# Designing an antibody Fv against a Lar family protein

The target is a restriction alleviation protein of the Lar family, shown here as a sequence that may be only one domain. Its binding site brings together strand, loop and helix.

Target sequence: MKPMMNDDGLLECPFCGGISAYKDYCHHRSMHNVACGDCGCGTDEWLYEEGAVKSWNTRNGHLYTADDYKQDAVERANGL

Starting Fv: VH: EVQLVQSGAEVKKPGESLKISCQAFGYTFTDYHIEWIRQMPGQGLEWIGLIYVEESFANYNENFKGQATLSADKSSSTAYLQWSSLKASDTAMYFCARFNVHSEDDYLKFYWGQGTMVTVSS VL: DVVMTQTPLSLPVTPGEPASISCTSGQSSHQLILPFFIHWYLQKPGQSPKLLIYKASNRFSGVPDRFSGSGSGTDFTLKISRVEAEDVGVYFCSQDFQLPRTFGQGTKLEIK

This is the structural model for those sequences.
């Protein structure tokens, strides 16, 4: 069963299951991370947002992307 | 057309300071970081640091903390690299660059300045 | 710091022959996503480095199709199927997933 992905393209939190993950940027360190808005769990800091997102979206050796959810969006648009 | 134009070559003596400039054209200067990289003669590339122009905050390679100072002047769209107390081993080509990855199309365009040759002779 | 190890450092090639350059990341964490942050540059004599291959395997706009990149985990390869005189220069791999940015030592490609 694949994890849920929120509207920002971020997986549910691996610790609490919440769907409030968000992209964050530290202006002081010029670094990006992803954090859970519910429990505060997050990725390490990354030079680019892409690294933070990919790190967060990797579960059990699989990187989840929008392509993994593309069929679900097609089925919703078509009323299936 | 994004372009980074650097100040001209410099010849220095050990103990002198350096200040080189990098003027940005063709984009909104405060929207991107400016990064600095040096290349010693016949050698590879060393990352010096980056400056977040909007906040005028810099992140440095630990090897160059205390030697390098990055700054930016938003009104002239110009970034600066300052180097205190030069040594002969600081002889290098110094590049500024704009590297960003916010989206695949926009942030895979890497722009380098033409380089500033700095020679420190004893 | 992430060490990028490049081999060979010197690569004399007869025109029309293939060339291959290896790059290995010293960092073992995040290996599944590492290729997304590995790039190849060509620095021609007297010039700034120019992007050649991005995210391990994608040719940058305007790069001839004789250039290809591949790799996964920590091991990456740049290949030139038929070397031309204009390919002379120094080739660098780089990583941009961690600060400080780091680069391979460079491979000087020369026509012999």
């Amino acid at each position: 069963m694949k994890p849920m992905m929120n509207d920002d393209g971020l997986l549910e939190c691996p610790f609490c299951g919440g769907i409030s993950a968000y992209k964050d940027y530290c202006h002081h360190r010029s670094m990006h991370n992803v954090a859970c808005g519910d429990c505060g769990c997050g990725t390490d800091e990354w030079l680019y947002e892409e690294g933070a997102v990919k790190s967060w979206n990797t579960r059990n050796g699989h990187l989840y992307t929008a392509d993994d959810y593309k069929q679900d969006a097609v089925e919703r648009a078509n009323g299936l | 057309e994004v372009q980074l134009v650097q100040s001209g070559a410099e010849v220095k003596k050990p103990g002198e300071s350096l200040k080189i400039s990098c003027q940005a054209f063709g984009y909104t200067f405060t929207d991107y970081h400016i990064e600095w990289i040096r290349q010693m003669p016949g050698q590879g590339l060393e990352w010096i640091g980056l400056i977040y122009v909007e906040e005028s905050f810099a992140n440095y390679n630990e090897n160059f903390k205390g030697q390098a100072t990055l700054s930016a002047d938003k009104s002239s769209s110009t970034a600066y690299l300052q180097w205190s107390s030069l040594k002969a081993s600081d002889t290098a080509m110094y590049f500024c660059a704009r590297f960003n990855v916010h989206s695949e199309d926009d942030y895979l365009k890497f722009y380098w300045g033409q380089g500033t040759m700095v020679t420190v002779s004893s | 710091d992430v060490v990028m190890t490049q081999t060979p450092l010197s690569l004399p090639v007869t025109p029309g022959e293939p060339a291959s350059i290896s790059c290995t990341s010293g960092q073992s964490s995040h290996q599944l996503i590492l290729p997304f942050f590995i790039h190849w540059y060509l620095q021609k004599p007297g010039q700034s480095p120019k992007l050649l291959i991005y995210k391990a395997s994608n040719r940058f706009s305007g790069v001839p199709d004789r250039f290809s990149g591949s790799g996964s985990g920590t091991d990456f390869t740049l290949k030139i199927s038929r070397v031309e005189a204009e390919d002379v220069g120094v080739y660098f791999c780089s990583q941009d997933f961690q600060l400080p940015r780091t680069f391979g030592q460079g491979t000087k490609l020369e026509i012999k």

Numbering is sequential along each chain. Antibody residues are marked VH or VL, and unmarked residues belong to the target.

Initially, VH CDR-H2 meets the stretch around Tyr25 and Arg29, the two CDR3 loops surround Trp46, Leu47 and Tyr48, and VL CDR-L1 lies along the helix bearing Glu50 and Lys54. All structures and outcomes come from computer prediction, with nothing measured in a laboratory. Each round edits the best design so far, called the parent.

## Round 1: VH Asn59→Ser/His102→Ser

VH Asn59 hydrogen-bonds to the Arg29 backbone, while VH His102 has no stable contact. The variant ranks about level, so the parent stays. VH Ser59 only grazes Arg29 and Ser30, and VH Ser102 grazes Tyr48. The lost bond is either dispensable or offset by the second edit.

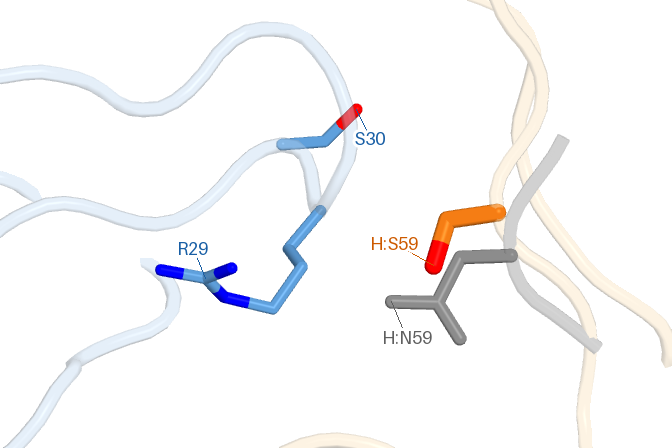
VH Asn59→Ser beside Arg29 and Ser30, with the old side chain gray, the new one orange and target residues blue. Dashes in these pictures mark polar contacts in a single prediction; a bond that most other predictions lack is treated as absent in the text.

## Round 2: VH Val101→Met and VL Leu99→Trp

VH Val101 rests on Tyr48, and VL Leu99 on Met31 and Leu47. The pair is predicted to diminish binding and is discarded. No reliable pose emerges. Both replacements are larger, so crowding is plausible, though either could be responsible.

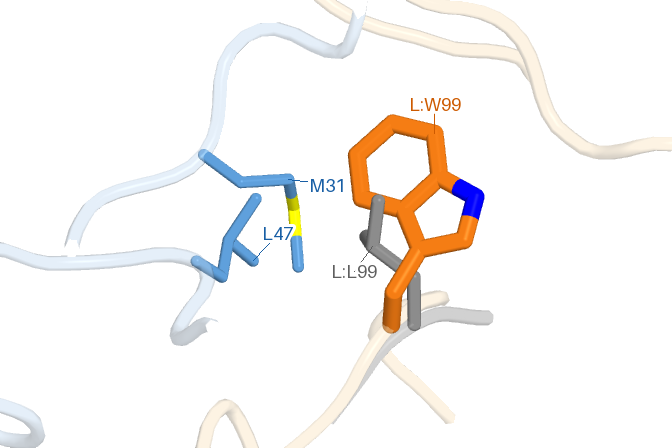
VL Leu99→Trp with Met31 and Leu47.

## Round 3: VH Phe57→Arg and VL Phe36→Tyr/Asp96→Thr

VH Phe57 lies against His28 and Arg29, VL Phe36 against Lys54 and Leu63, and VL Asp96 against Tyr48. This combination ranks lower and is dropped. The model cannot place it confidently. An arginine near Arg29 might be repelled, but the three effects cannot be separated.

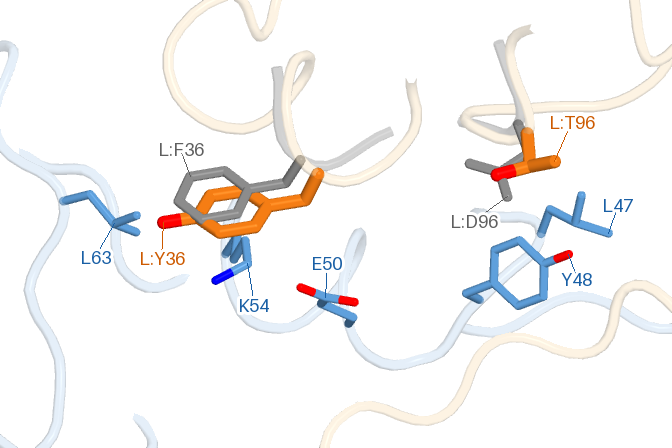
VL Phe36→Tyr/Asp96→Thr, overlaid on the parent's pose, with Leu47, Tyr48, Glu50, Lys54 and Leu63.

## Round 4: VL Leu99→Phe/Arg101→Glu

VL Leu99 covers Met31 and Leu47, and VL Arg101 hydrogen-bonds to Tyr48. The edits are expected to reduce affinity sharply, and the parent stands. With no dependable pose, both the added bulk and the charge reversal on this acidic part of the target are suspects.

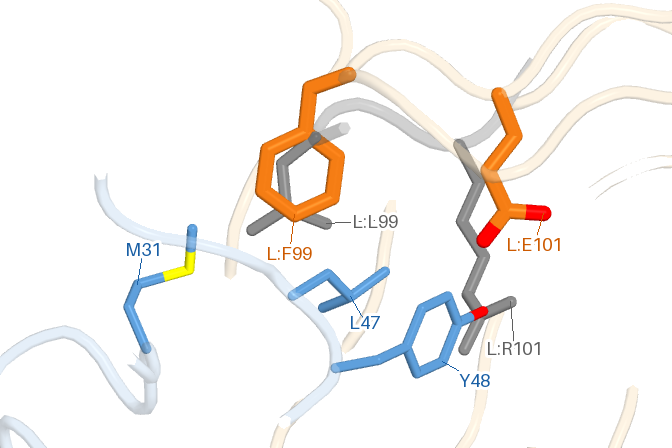
VL Leu99→Phe/Arg101→Glu near Met31, Leu47 and Tyr48.

## Round 5: VH Tyr52→Ser

VH Tyr52 leans on Tyr25. The edit is predicted to boost binding and gives a new parent. The serine only brushes Ser30, but VH Phe99 now reaches Leu47 and VL Asp96 hydrogen-bonds to Tyr48. Removing the ring probably lets the Fv settle better elsewhere.

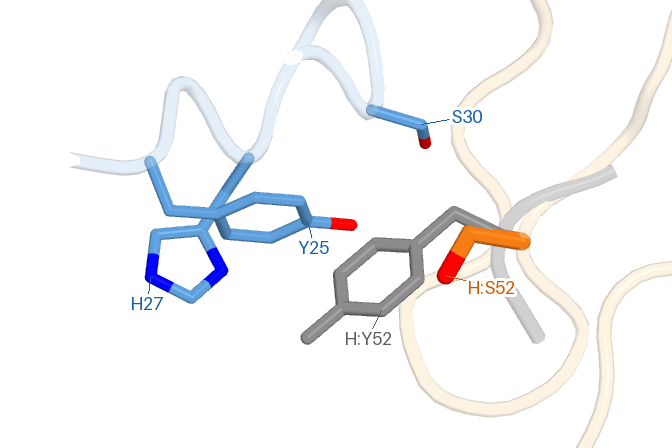
VH Tyr52→Ser with Tyr25, His27 and Ser30.

## Round 6: VL Arg101→Phe

In this parent, VL Arg101 only skims Leu47 and Tyr48. The change is computed to be unfavorable and is set aside. The new ring and VH Leu50 both meet Leu47, VH Ser52 bonds to Ser30, and VH Phe57 shifts from His27 to Arg29. However, VH Asn59 loses its backbone bond and VL Leu99 leaves Met31. In this background, the losses apparently outweigh the gains.

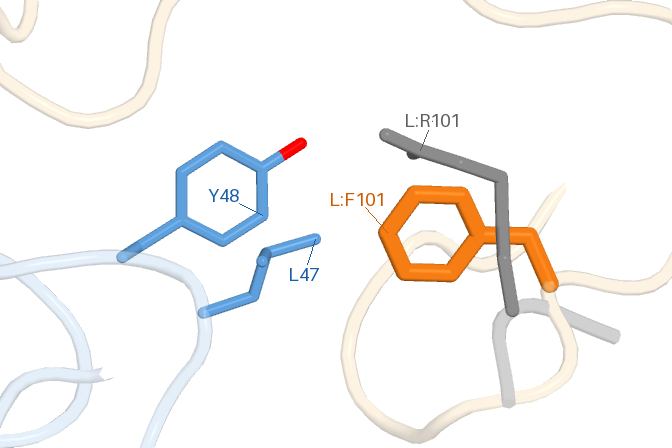
VL Arg101→Phe beside Leu47 and Tyr48.

## Round 7: VH Phe57→Tyr/Asn100→Pro and VL Phe97→Met

VH Phe57 contacts His27 and His28, VH Asn100 grazes Tyr48, and VL Phe97 sits on Trp46. The variant ranks higher, and all three edits carry forward. VH Tyr57 meets His28 and Arg29, VH Pro100 presses on Tyr48, and VL Met97 retains Trp46, although VL Leu99 loses Met31. Proline packs well on aromatic rings and may stiffen CDR-H3, but its share of the gain is unknown.

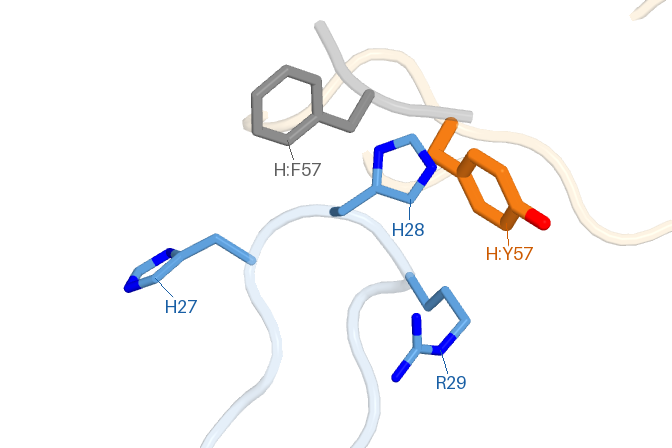
VH Phe57→Tyr with His27, His28 and Arg29.

## Round 8: VH His33→Phe

VH His33 makes slight contact with Ser30. Predicted binding is essentially unchanged, and the parent is kept. The phenylalanine packs against Ser30 and Leu47, so extra contact alone does not guarantee a gain.

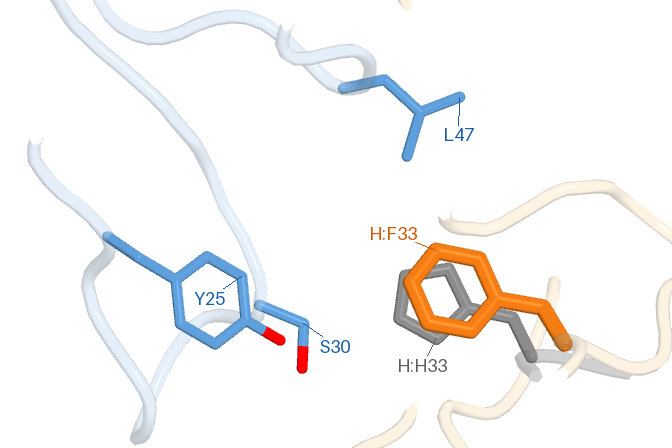
VH His33→Phe near Tyr25, Ser30 and Leu47.

## Round 9: VH Glu55→Asn and VL His30→Tyr

VH Glu55 lies against His27 and hydrogen-bonds to it, while VL His30 rests on Trp46. The pair is computed to be neutral and is not adopted. VH Asn55 bonds to the His27 backbone. VL Tyr30 keeps Trp46, touches Ser55 and bonds to Asp44. Each replacement may simply do a similar job to its predecessor.

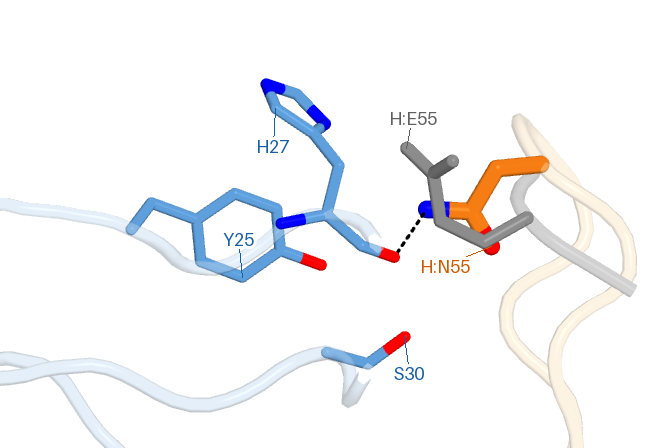
VH Glu55→Asn with Tyr25, His27 and Ser30.

## Round 10: VH Phe99→Tyr and VL Phe37→Tyr/Leu99→Tyr

VH Phe99 contacts Leu47 and Tyr48, VL Phe37 spans Tyr48, Glu50 and Gly51, and VL Leu99 touches Leu47. The variant ranks far lower and is rejected. Its pose is uncertain. Hydroxyls buried without partners, or extra bulk at VL 99, could explain the drop.

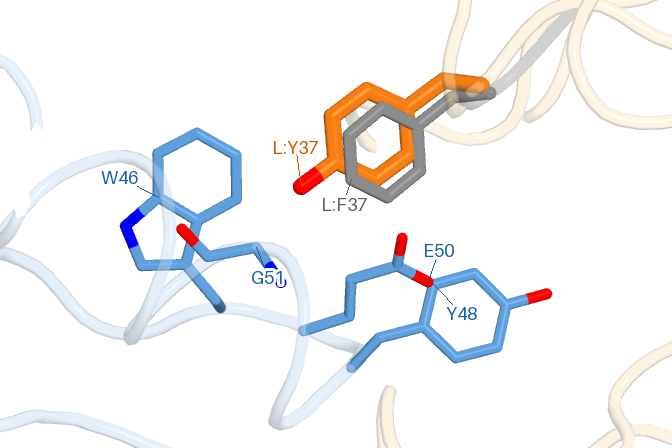
VL Phe37→Tyr, overlaid on the parent's pose, with Trp46, Tyr48, Glu50 and Gly51.

## Round 11: VH Pro100→Val and VL Phe37→Val

Both original residues pack against Tyr48, and VL Phe37 also covers Glu50 and Gly51. The edits are predicted to diminish binding greatly, so neither is kept. No convincing complex forms in the model. Valine may leave a gap over Gly51, and losing proline may loosen CDR-H3.

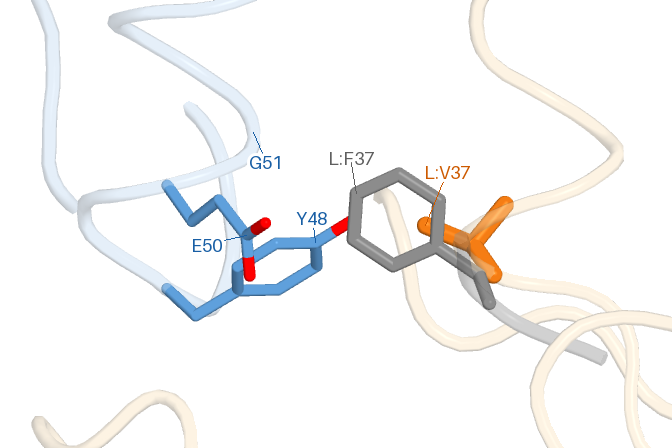
VL Phe37→Val beside Tyr48, Glu50 and Gly51.

## Round 12: VH Phe99→Arg and VL Arg101→Phe

VH Phe99 lies on Leu47 and Tyr48, whereas VL Arg101 now has no lasting contact. The exchange is expected to enhance affinity and becomes the parent. VH Arg99 packs against Tyr48 and hydrogen-bonds to it, the VH Pro100 backbone adds another bond, and VL Phe101 takes up Leu47. VL Asp96 loses its hold on Tyr48, and VL Leu99 leaves Leu47.

The same VL edit ranks lower in round 6. It may need the accompanying arginine, which preserves charge and vacates Leu47, although the edits from round 7 could also matter.

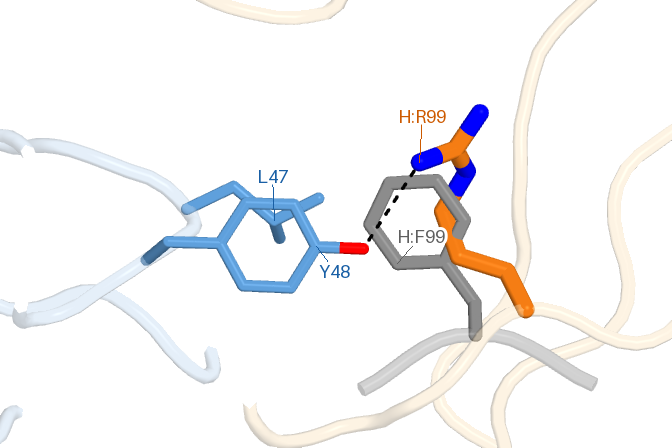
VH Phe99→Arg with Leu47 and Tyr48.

## Round 13: VL Lys55→Tyr/Asp96→Leu

VL Lys55 forms a salt bridge with Glu50, and VL Asp96 grazes Tyr48. The result is computed to be strongly unfavorable, leaving the parent in place. Neither replacement holds a contact. VL Leu32 loses His62 and VL Phe37 loses Glu50, although VH His102 gains Tyr25 and His32. The broken salt bridge is a likely cause, but leucine may contribute.

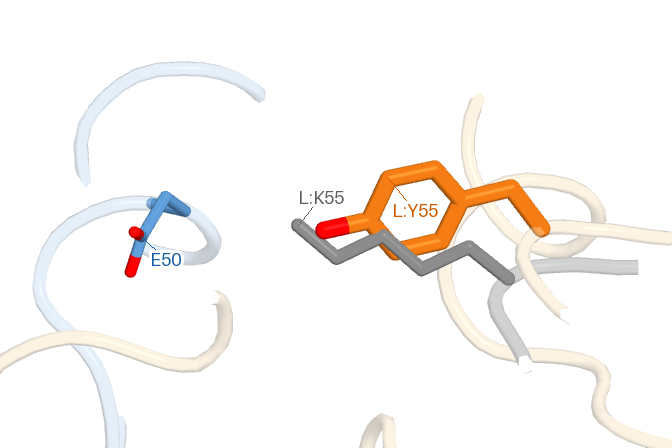
VL Lys55→Tyr near Glu50.

## Round 14: VL Phe101→Tyr

VL Phe101 sits against Leu47. The variant ranks lower, so phenylalanine stays. Tyrosine still meets Leu47, and VH Glu104 gains Tyr48, so the contacts do not explain the decline. The hydroxyl may be costly to bury.

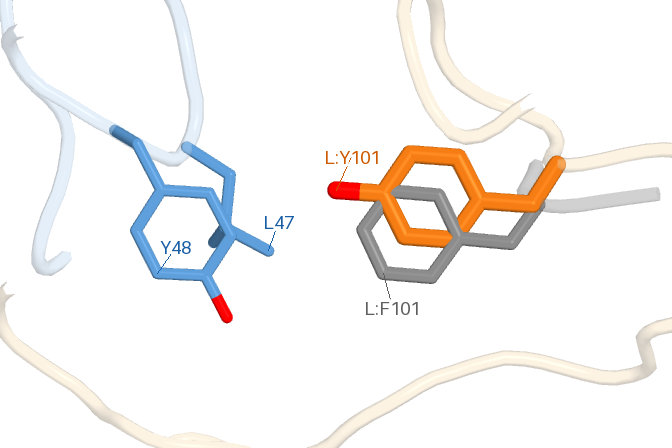
VL Phe101→Tyr with Leu47 and Tyr48.

## Round 15: VH Tyr57→Ser and VL Asp96→Gly

VH Tyr57 rests on His28 and Arg29, while VL Asp96 skims Tyr48. Together the edits are predicted to boost binding, and both are retained. VH Ser57 hydrogen-bonds to Ser30, VH Glu55 to Tyr25, and VH Asn59 to the Arg29 backbone. VH His33 gains Leu47, though VL Ile33 loses Trp46 and Leu63. VL Gly96 still only grazes Tyr48. The smaller residues may allow a closer polar fit, but neither is tested alone.

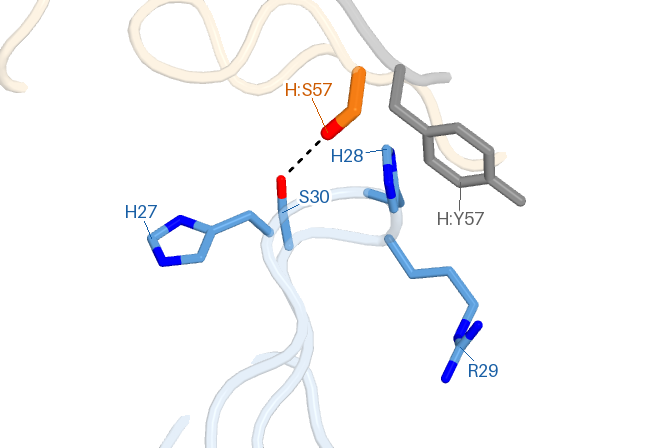
VH Tyr57→Ser with His27, His28, Arg29 and Ser30.

## Round 16: VL Lys55→Arg/Gln98→Arg

VL Lys55 pairs with Glu50, and VL Gln98 brushes Trp46. The edits are expected to enhance affinity and are adopted. VL Arg55 maintains the salt bridge, while VL Arg98 lies on Trp46 and hydrogen-bonds to the Glu45 backbone. Arginine's flat, positive head suits aromatic and acidic surroundings, so either edit could help.

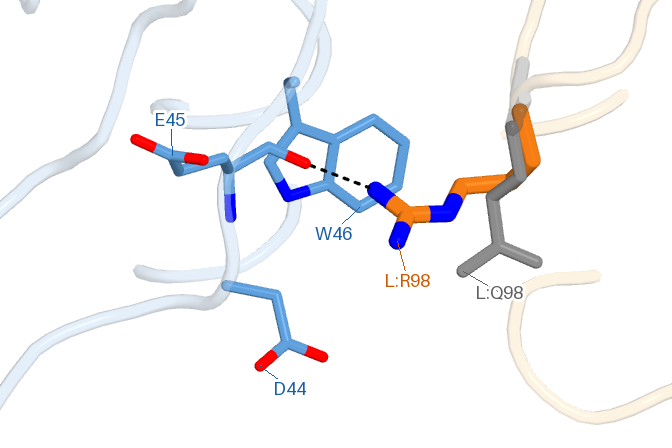
VL Gln98→Arg beside Asp44, Glu45 and Trp46.

## The resulting design

The round 16 design is the best overall, ranking far higher than the start with a confidently predicted interface. It carries VH Tyr52→Ser/Phe57→Ser/Phe99→Arg/Asn100→Pro and VL Lys55→Arg/Asp96→Gly/Phe97→Met/Gln98→Arg/Arg101→Phe.

Final Fv: VH: EVQLVQSGAEVKKPGESLKISCQAFGYTFTDYHIEWIRQMPGQGLEWIGLISVEESSANYNENFKGQATLSADKSSSTAYLQWSSLKASDTAMYFCARRPVHSEDDYLKFYWGQGTMVTVSS VL: DVVMTQTPLSLPVTPGEPASISCTSGQSSHQLILPFFIHWYLQKPGQSPKLLIYRASNRFSGVPDRFSGSGSGTDFTLKISRVEAEDVGVYFCSQGMRLPFTFGQGTKLEIK

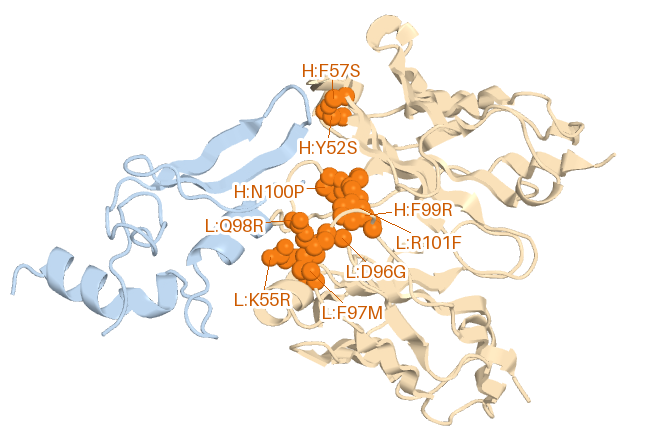
The final complex, with the target pale blue, the Fv pale orange and side chains that differ from the start as orange spheres.

## What this target wants

The predictions favor a grip centered on Trp46, Leu47 and Tyr48. Tyr48 takes packing and hydrogen bonds from VH Arg99 and Pro100, and Leu47 suits a nonpolar ring at VL 101 in that setting. Trp46 accepts VL His30, Met97 and Arg98. Along the helix, the better designs keep phenylalanine at VL 37 and a positive charge at VL 55 facing Glu50. Near Tyr25 through Ser30, they use small serines at VH 52 and 57, with hydrogen bonds from VH Glu55, Ser57 and Asn59.

The clearest things to avoid are tyrosine at VH 52 and at VL 101, each tested by a single edit. Aromatic residues at VL 99, replacing VL Phe37, glutamate at VL 101 and losing the Glu50 salt bridge also accompany poorer predicted binding, though only in combination with other edits.